User: The target is a bacterial acyl carrier protein. The site is a largely helical surface where a hydrophobic patch lies beside several glutamates, and the binder is an antibody Fv.

Target sequence: MELEKLKEIIARELQHVKKEEITEDSRFVEDLNADSLDIVQIIMGIEEEFGIEIPEEASFQIKTVGEAHKAILKALGK

Starting design: VH: QVQLVQSGAEVKKPGSSVKVSCKASGYIFKIYSYEWVRQAPGQGLEWMGIIRLIRGKTDYNQRFKGRVTITADESTSTAYMELSSLRSEDTAVYYCARGGYGRRTYLPLWGQGTLVTVSS VL: DIVMTQTPLSLSVTPGQPASISCRSSQSLLNKIGINALHWYLQKPGQSPQLLIYEASNRASGVPDRFSGSGSGTDFTLKISRVEAEDVGVYYCMQRLESPATFGQGTKLEIK

Computed backbone of the complex, before any changes:
Amino acid sequence: MELEKLKEIIARELQHVKKEEITEDSRFVEDLNADSLDIVQIIMGIEEEFGIEIPEEASFQIKTVGEAHKAILKALGK
Amino acid sequence: QVQLVQSGAEVKKPGSSVKVSCKASGYIFKIYSYEWVRQAPGQGLEWMGIIRLIRGKTDYNQRFKGRVTITADESTSTAYMELSSLRSEDTAVYYCARGGYGRRTYLPLWGQGTLVTVSS
Amino acid sequence: DIVMTQTPLSLSVTPGQPASISCRSSQSLLNKIGINALHWYLQKPGQSPQLLIYEASNRASGVPDRFSGSGSGTDFTLKISRVEAEDVGVYYCMQRLESPATFGQGTKLEIK
Repeated sequence: MELEKLKEIIARELQHVKKEEITEDSRFVEDLNADSLDIVQIIMGIEEEFGIEIPEEASFQIKTVGEAHKAILKALGK
Repeated sequence: QVQLVQSGAEVKKPGSSVKVSCKASGYIFKIYSYEWVRQAPGQGLEWMGIIRLIRGKTDYNQRFKGRVTITADESTSTAYMELSSLRSEDTAVYYCARGGYGRRTYLPLWGQGTLVTVSS
Repeated sequence: DIVMTQTPLSLSVTPGQPASISCRSSQSLLNKIGINALHWYLQKPGQSPQLLIYEASNRASGVPDRFSGSGSGTDFTLKISRVEAEDVGVYYCMQRLESPATFGQGTKLEIK
């Protein structure tokens, strides 16, 4: 459920990316062509959707969709 | 270096307007919010409003009833606060501050302050 | 508006001794995700405010560990375990649960 919601958020923020193309191994910069502004927008979408706060330090360490998924689960206590 | 640098002190007459600038450097301007707080001589801090550059809206302390306008220019990495219909009680130091990224509500970075003196 | 009440308004402390500042809000500052929207700032003489403690208990970057924050809901405390000369200034709590953001009246800390 969290991963599917994450993919929906990513596809919404990166209009050139389809949800079906996204895997946990997808790299935001190299594979999805996200710049730093795109990544911040995705993080803000995650925080809004899940009602969580991802530490800024952790946010800058996130490079893949799988890493974002782990950060969401950690913030949710899972 | 990460900083906010504000425009210089101003002396204004009642009924006029002032526009204070707040130039950001050392980081990506657009990913943060910018807030304005004032401090009258010998007094505490009073929140004036916020501009959010991503997914956000400008929000104002209703105490100012539309006299405050907060804007930003991304091309110059500069936020602005304009206060109109000035009164003597608007004499204060005006601070800009940057919020945390995302929806964080604390203010980790502050400008040096701009003294605005309103006198007849 | 949420009213923030600080006590004491003035505090004179011998260097090396502890200090404690209280902040009370007119309503709970606990948000929907269990975070207290309460922050502490220090304004040293002639300077801009600087963030000390965010979300009730987290020290900001570069803040010495002699500073600590505690509390939840409506009652919050800032403690300095051993006051140093550089700690002089006015301490403010700020709530950010609701617009407008509001500050306490400030607590002036001086060295005896």

How do they meet?

Advisor: All structures and outcomes here are computed, with nothing measured. Numbering runs sequentially along each chain.

In CDR-H1, heavy K30, I31 and Y32 meet target L37, V40 and E56, respectively. In CDR-H2, heavy I54 covers the hydrophobic patch, and heavy R55 pairs with target E13 and E48. In CDR-H3, heavy Y101 lies against target V40, I43, E56 and S59, while heavy R104 pairs with target E47 and E53. Light I33 and I35, in CDR-L1, rest on the target's G51 to E53 loop.

User: Does heavy I31P improve the fit at the interface?

Advisor: No, predicted binding worsens. Isoleucine rests on target V40, while the proline variant cannot be placed reliably. Proline may cost that contact or distort CDR-H1 by restricting its backbone.

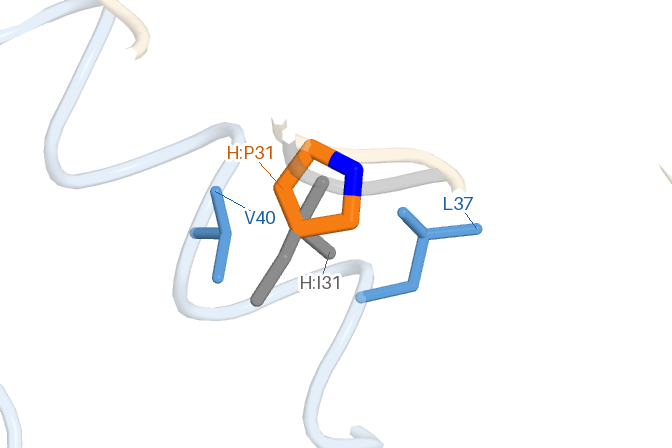
Heavy I31P is overlaid on the earlier pose, with the old side chain gray, the new one orange, and target L37 and V40 blue. Only one of the repeated predictions is pictured each time, with dashes for its possible hydrogen bonds; the text goes by what most predictions agree on, which may be fewer bonds.

User: What would you expect heavy G102A+R104V to do to binding strength?

Advisor: Probably weaken it. Heavy G102 grazes target M44, and heavy R104 supplements its two salt bridges with a hydrogen bond to the backbone of target I54. Valine's side chain can make none of those bonds, a plausible cause, though the pose is uncertain and alanine may contribute.

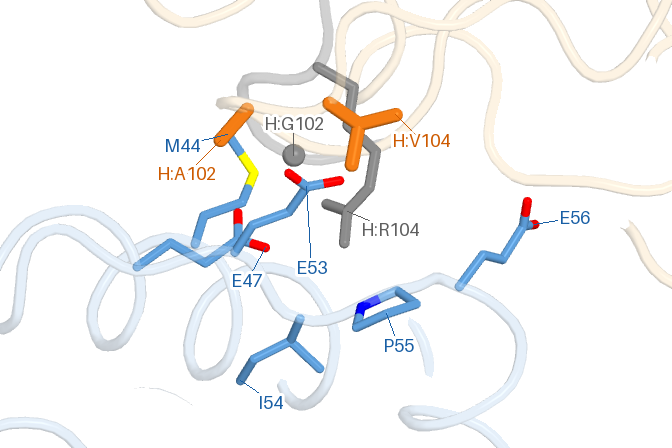
Heavy G102A+R104V is shown with target M44, E47, E53 and I54.

User: Does heavy I54M+R104M bind less well than the best design so far?

Advisor: Yes, less well in the prediction. No dependable pose emerges. Methionine approaches the reach of heavy R104 but lacks its charge, and at heavy 54 it puts a flexible chain where a branched one meets the patch. Either could hurt.

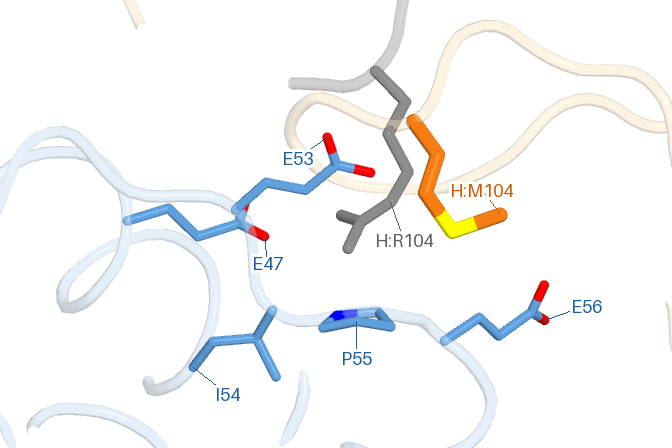
Heavy R104M is shown with target E47, E53 and I54.

User: Give me a call on heavy G102W+R104N: keep, cut, or indifferent?

Advisor: Cut; modelled binding worsens. With the placement unresolved, I can only infer that tryptophan crowds target M44, or that short, neutral asparagine cannot replace arginine's salt bridges.

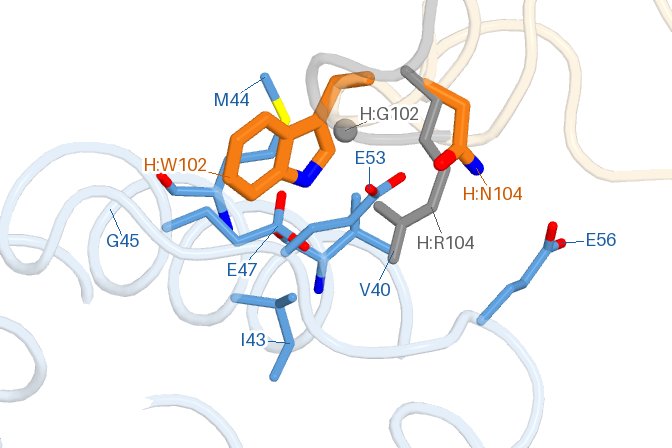
Heavy G102W+R104N is overlaid on the earlier pose near target M44, E47 and E53.

User: Does heavy G102A+R104W improve complementarity?

Advisor: No, computed binding worsens, and the new contacts are uncertain. Tryptophan offers a broad surface but no positive charge for target E47 and E53, so bulk may be a poor substitute. The alanine's share is unknown.

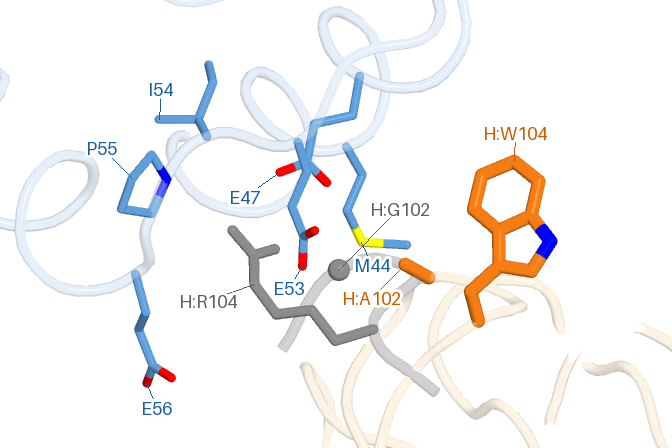
Heavy G102A+R104W is overlaid on the earlier pose near target M44, E47 and E53.

User: What do you expect from heavy Y101W + light I35Y?

Advisor: Probably weaker binding. Heavy Y101 sits between the target's helical stretches around V40 and E56, and light I35 touches target E53. Both replacements add bulk that may not fit, though there is no trustworthy pose to confirm it.

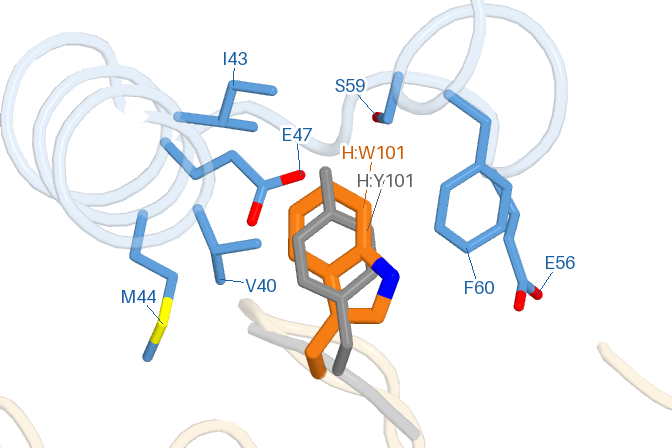
Heavy Y101W is shown with target V40, I43, E56 and S59.

User: Is heavy I54Y+G102R a poorer binder than the best design so far?

Advisor: Yes, it is predicted to be poorer. Heavy I54 and G102 both border target M44, so two larger side chains could crowd that helix. The variant has no settled placement, leaving this an inference.

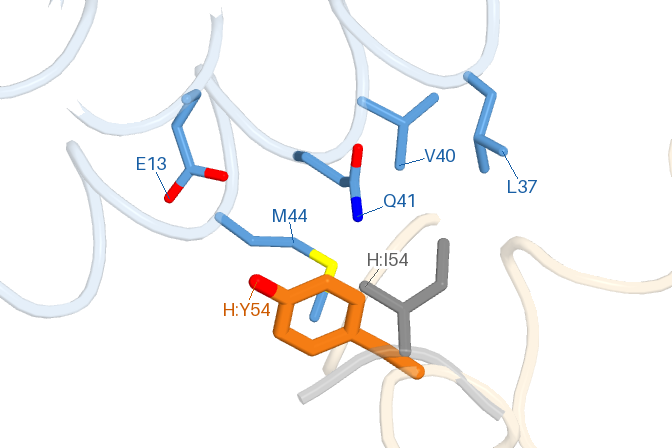
Heavy I54Y is overlaid on the earlier pose near target L37, V40, Q41 and M44.

User: Keep, cut, or indifferent on heavy I54V?

Advisor: Keep; predicted binding improves, making this the best design so far. Isoleucine contacts target L37, V40, Q41 and M44, and valine retains the three hydrophobic partners with one carbon fewer. The smaller branched group may sit more comfortably, although no new contact explains the gain.

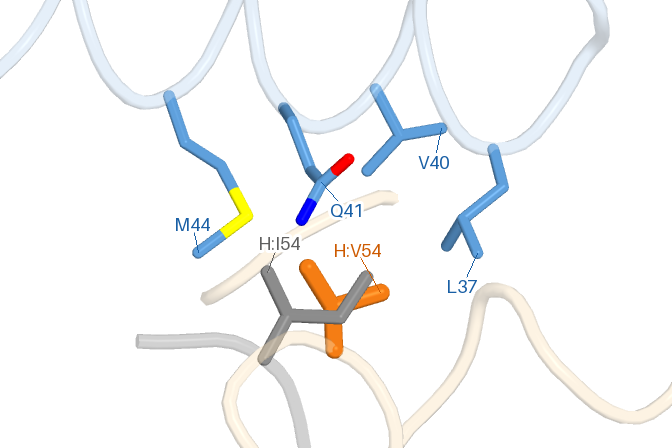
Heavy I54V is shown with target L37, V40, Q41 and M44.

User: Does heavy V54N make a better match to the target?

Advisor: No, modelled binding worsens sharply. Valine's seat on target L37, V40 and M44 gives way to an uncertain pose. Asparagine is similar in size, but its amide needs hydrogen-bond partners that these greasy side chains are unlikely to supply.

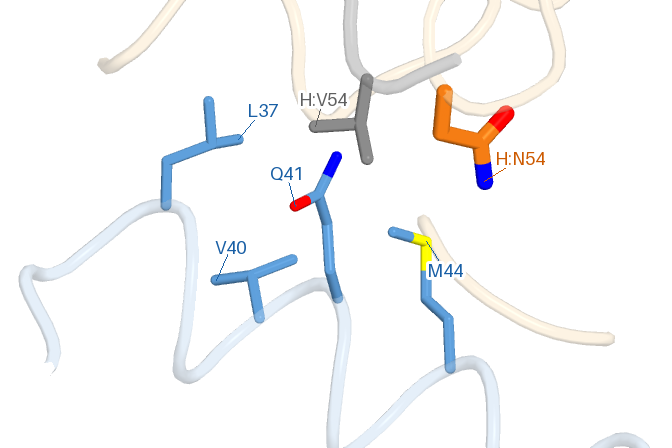
Heavy V54N is shown with target L37, V40 and M44.

User: What would heavy Y101F+R103L do to binding, if anything?

Advisor: Probably nothing, so neither replacement carries forward. Phenylalanine preserves the contacts with target V40, E56, S59 and F60 and adds target I43, suggesting that the ring does much of the work. Heavy 103 trades a salt bridge with target E48 for packing against target M44. The changes could be neutral or cancel out.

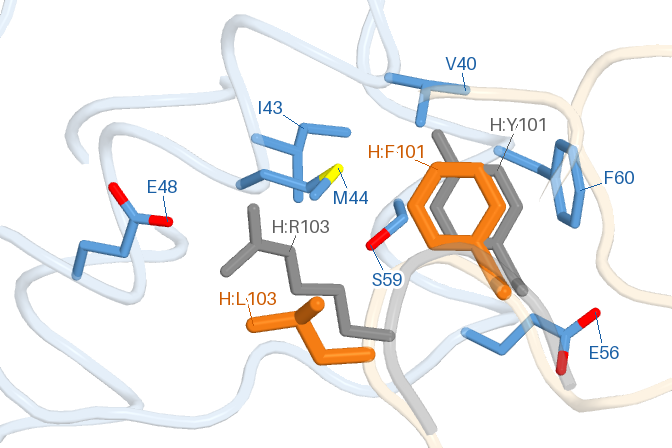
Heavy Y101F+R103L is shown with target V40, I43, M44, E48 and F60.

User: Does heavy R103Y+R104K bind less well than the best design so far?

Advisor: No, it is predicted to bind far better, and both replacements stay. Heavy Y103 gives up the salt bridge to target E48 but hydrogen-bonds to it and lies against both it and target M44. Heavy K104 retains the target E47 salt bridge and the bond to target I54's backbone. It no longer pairs with target E53, but still touches it and adds target P55.

Heavy Y101 also gains a hydrogen bond to target V40's backbone. Tyrosine at heavy 103 seems suited to a boundary between greasy and acidic surfaces, but neither replacement can be credited alone.

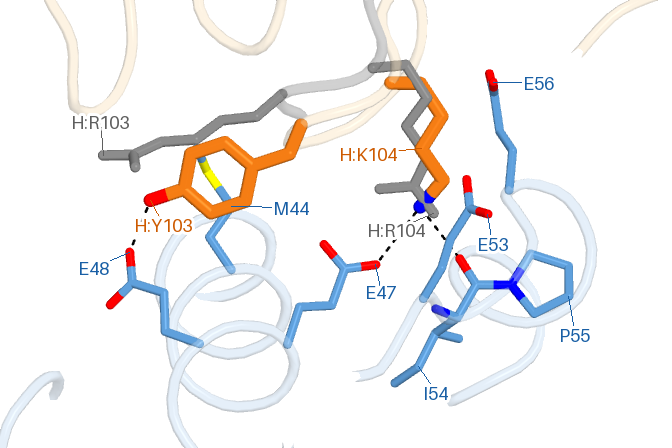
Heavy R103Y+R104K is shown with target M44, E47, E48, E53, I54 and P55.

User: What is your call on heavy G100N?

Advisor: Cut; computed binding worsens. Glycine only brushes target E56, whereas asparagine hydrogen-bonds to it, as heavy Y32 now does. But heavy Y101, while gaining target M44, loses its packing against target E56 and its hydrogen bonds to target V40 and E56. The new bonds apparently do not repay that disturbance.

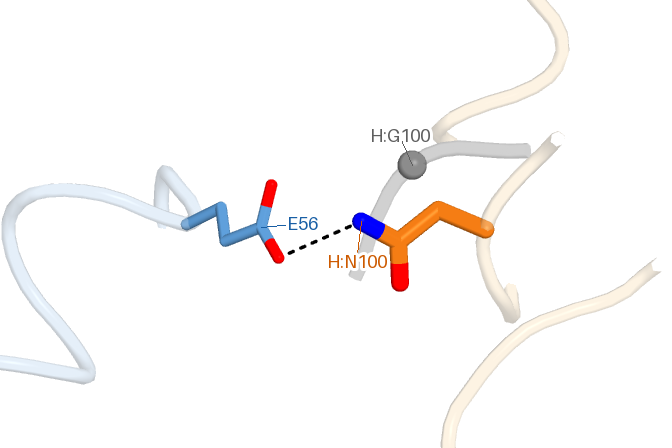
Heavy G100N is shown with target E56.

User: Does heavy R55N + light I35N improve complementarity?

Advisor: No, predicted binding is far worse. Heavy R55 forms salt bridges with target E13 and E48 and leans on target M44, while asparagine there makes no lasting contact. Light N35 swaps packing for a hydrogen bond to target E53, and heavy Y101 loses its bonds to target V40 and E56. Losing the positive charge is a likely contributor, though it is not isolated.

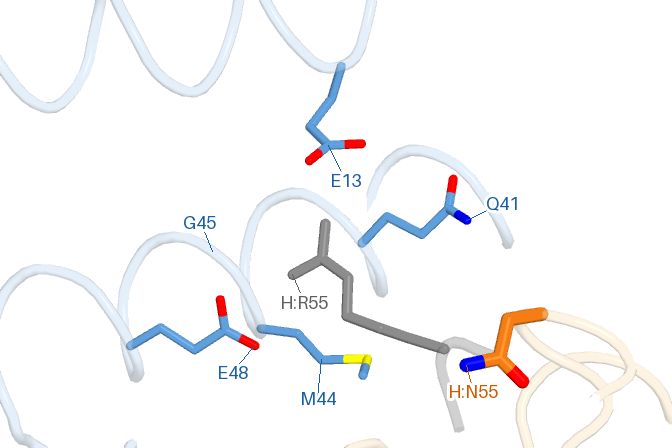
Heavy R55N is shown with target E13, M44 and E48.

User: How would you expect heavy I28V+R55K to affect binding?

Advisor: It probably strengthens it, and this becomes the best design so far. Heavy 28 only skims target S36 with either residue. Heavy K55 keeps the target M44 contact and the target E48 salt bridge, but drops the bridge to target E13, which therefore seems dispensable. The contacts do not explain the gain.

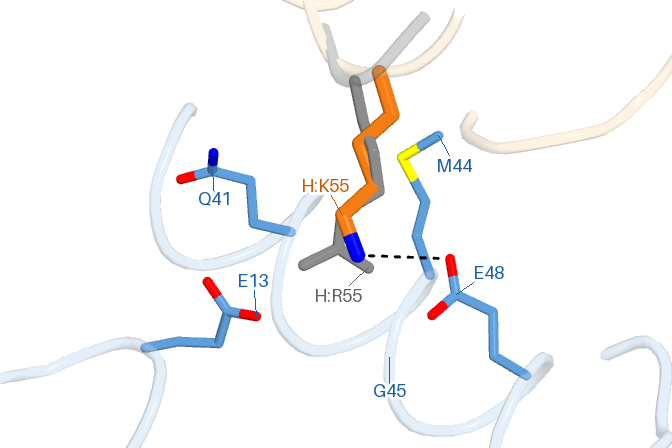
Heavy R55K is shown with target E13, M44 and E48.

User: Does heavy K55D+Y101T bind less well than that design?

Advisor: Yes, far less well by prediction. Aspartate loses lysine's hold on target M44 and E48, and the glutamate may repel it. Threonine adds a hydrogen bond to target E56 but gives up target I43, S59 and the bond to target V40's backbone. Heavy V54 also loses target L37 and V40, and heavy Y106 its bond to target E56, suggesting a wider loosening.

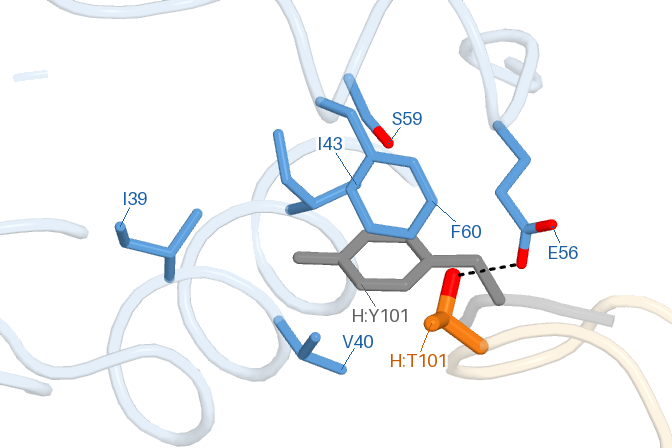
Heavy Y101T is shown with target V40, I43, E56, S59 and F60.

User: Heavy G100Y+K104H: keep, cut, or indifferent?

Advisor: Cut; modelled binding falls steeply. Tyrosine packs against target E56, which glycine hardly reaches. Histidine, usually neutral, hydrogen-bonds to target E47 and E53 but lacks lysine's salt bridge. Heavy K55 also loses its bridge to target E48, and heavy Y101 its bond to target V40. These losses plausibly outweigh the added packing.

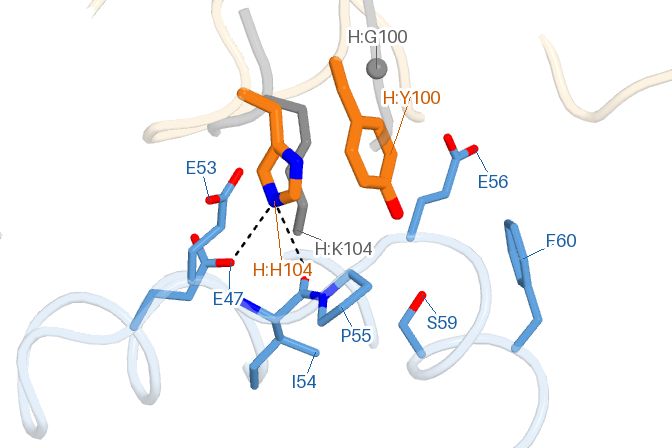
Heavy G100Y+K104H is shown with target E47, E53 and E56.

User: Does heavy V54M improve the fit?

Advisor: No, predicted binding is much worse. Valine in this design touches target L37, V40, Q41 and M44, and methionine keeps all but Q41. Heavy K55 loses target M44, and heavy Y101 loses its bond to target V40. The longer chain may unsettle its neighbours, so being hydrophobic seems insufficient here.

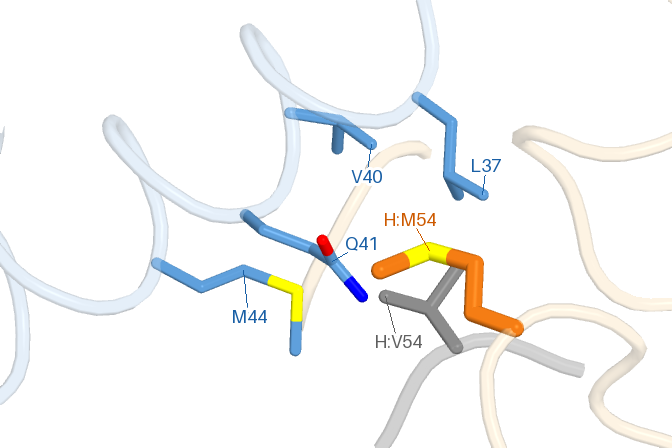
Heavy V54M is shown with target L37, V40, Q41 and M44.

User: Which design is best overall?

Advisor: The one carrying heavy I28V+I54V+R55K+R103Y+R104K, with the light chain unchanged. It is predicted to bind far better than the start, with a confidently modelled interface.

Its sequence: VH: QVQLVQSGAEVKKPGSSVKVSCKASGYVFKIYSYEWVRQAPGQGLEWMGIIRLVKGKTDYNQRFKGRVTITADESTSTAYMELSSLRSEDTAVYYCARGGYGYKTYLPLWGQGTLVTVSS VL: DIVMTQTPLSLSVTPGQPASISCRSSQSLLNKIGINALHWYLQKPGQSPQLLIYEASNRASGVPDRFSGSGSGTDFTLKISRVEAEDVGVYYCMQRLESPATFGQGTKLEIK

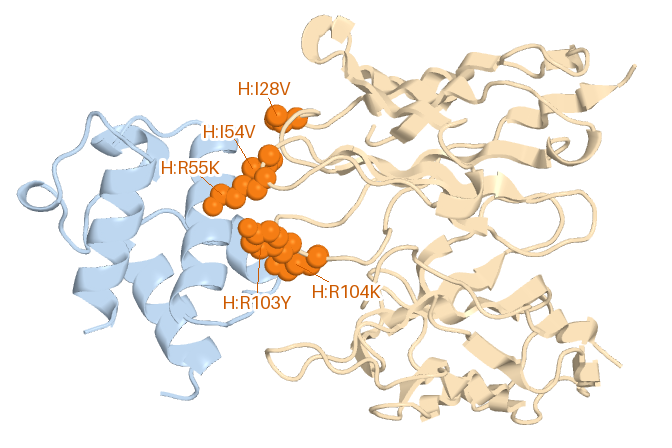
The final complex shows the target in pale blue and the binder in pale orange, with side chains that differ from the start as orange spheres.

User: What does this target want from a binder?

Advisor: The predictions favor compact hydrophobic packing beside well-placed positive charges. Heavy I31 and V54 cover the patch around target L37 and V40, with valine preferred at heavy 54 over isoleucine, methionine and asparagine. Heavy 55 and 104 supply positive charges for target E48 and E47. Lysine fills both roles in the best design, though each arrives with another replacement.

Aromatic rings suit heavy 101, spanning target V40 to F60, and heavy 103, where tyrosine meets target M44 and E48. Light I33 and I35 add packing along the target loop.

The predictions argue against proline at heavy 31, long or polar residues at heavy 54, and replacing heavy G100. Variants that enlarge heavy G102, put threonine or tryptophan at heavy 101, or remove the positive charge at heavy 55 or 104 also fare worse, though that evidence comes from paired replacements. A new contact appears worthwhile only if the surrounding anchors stay in place.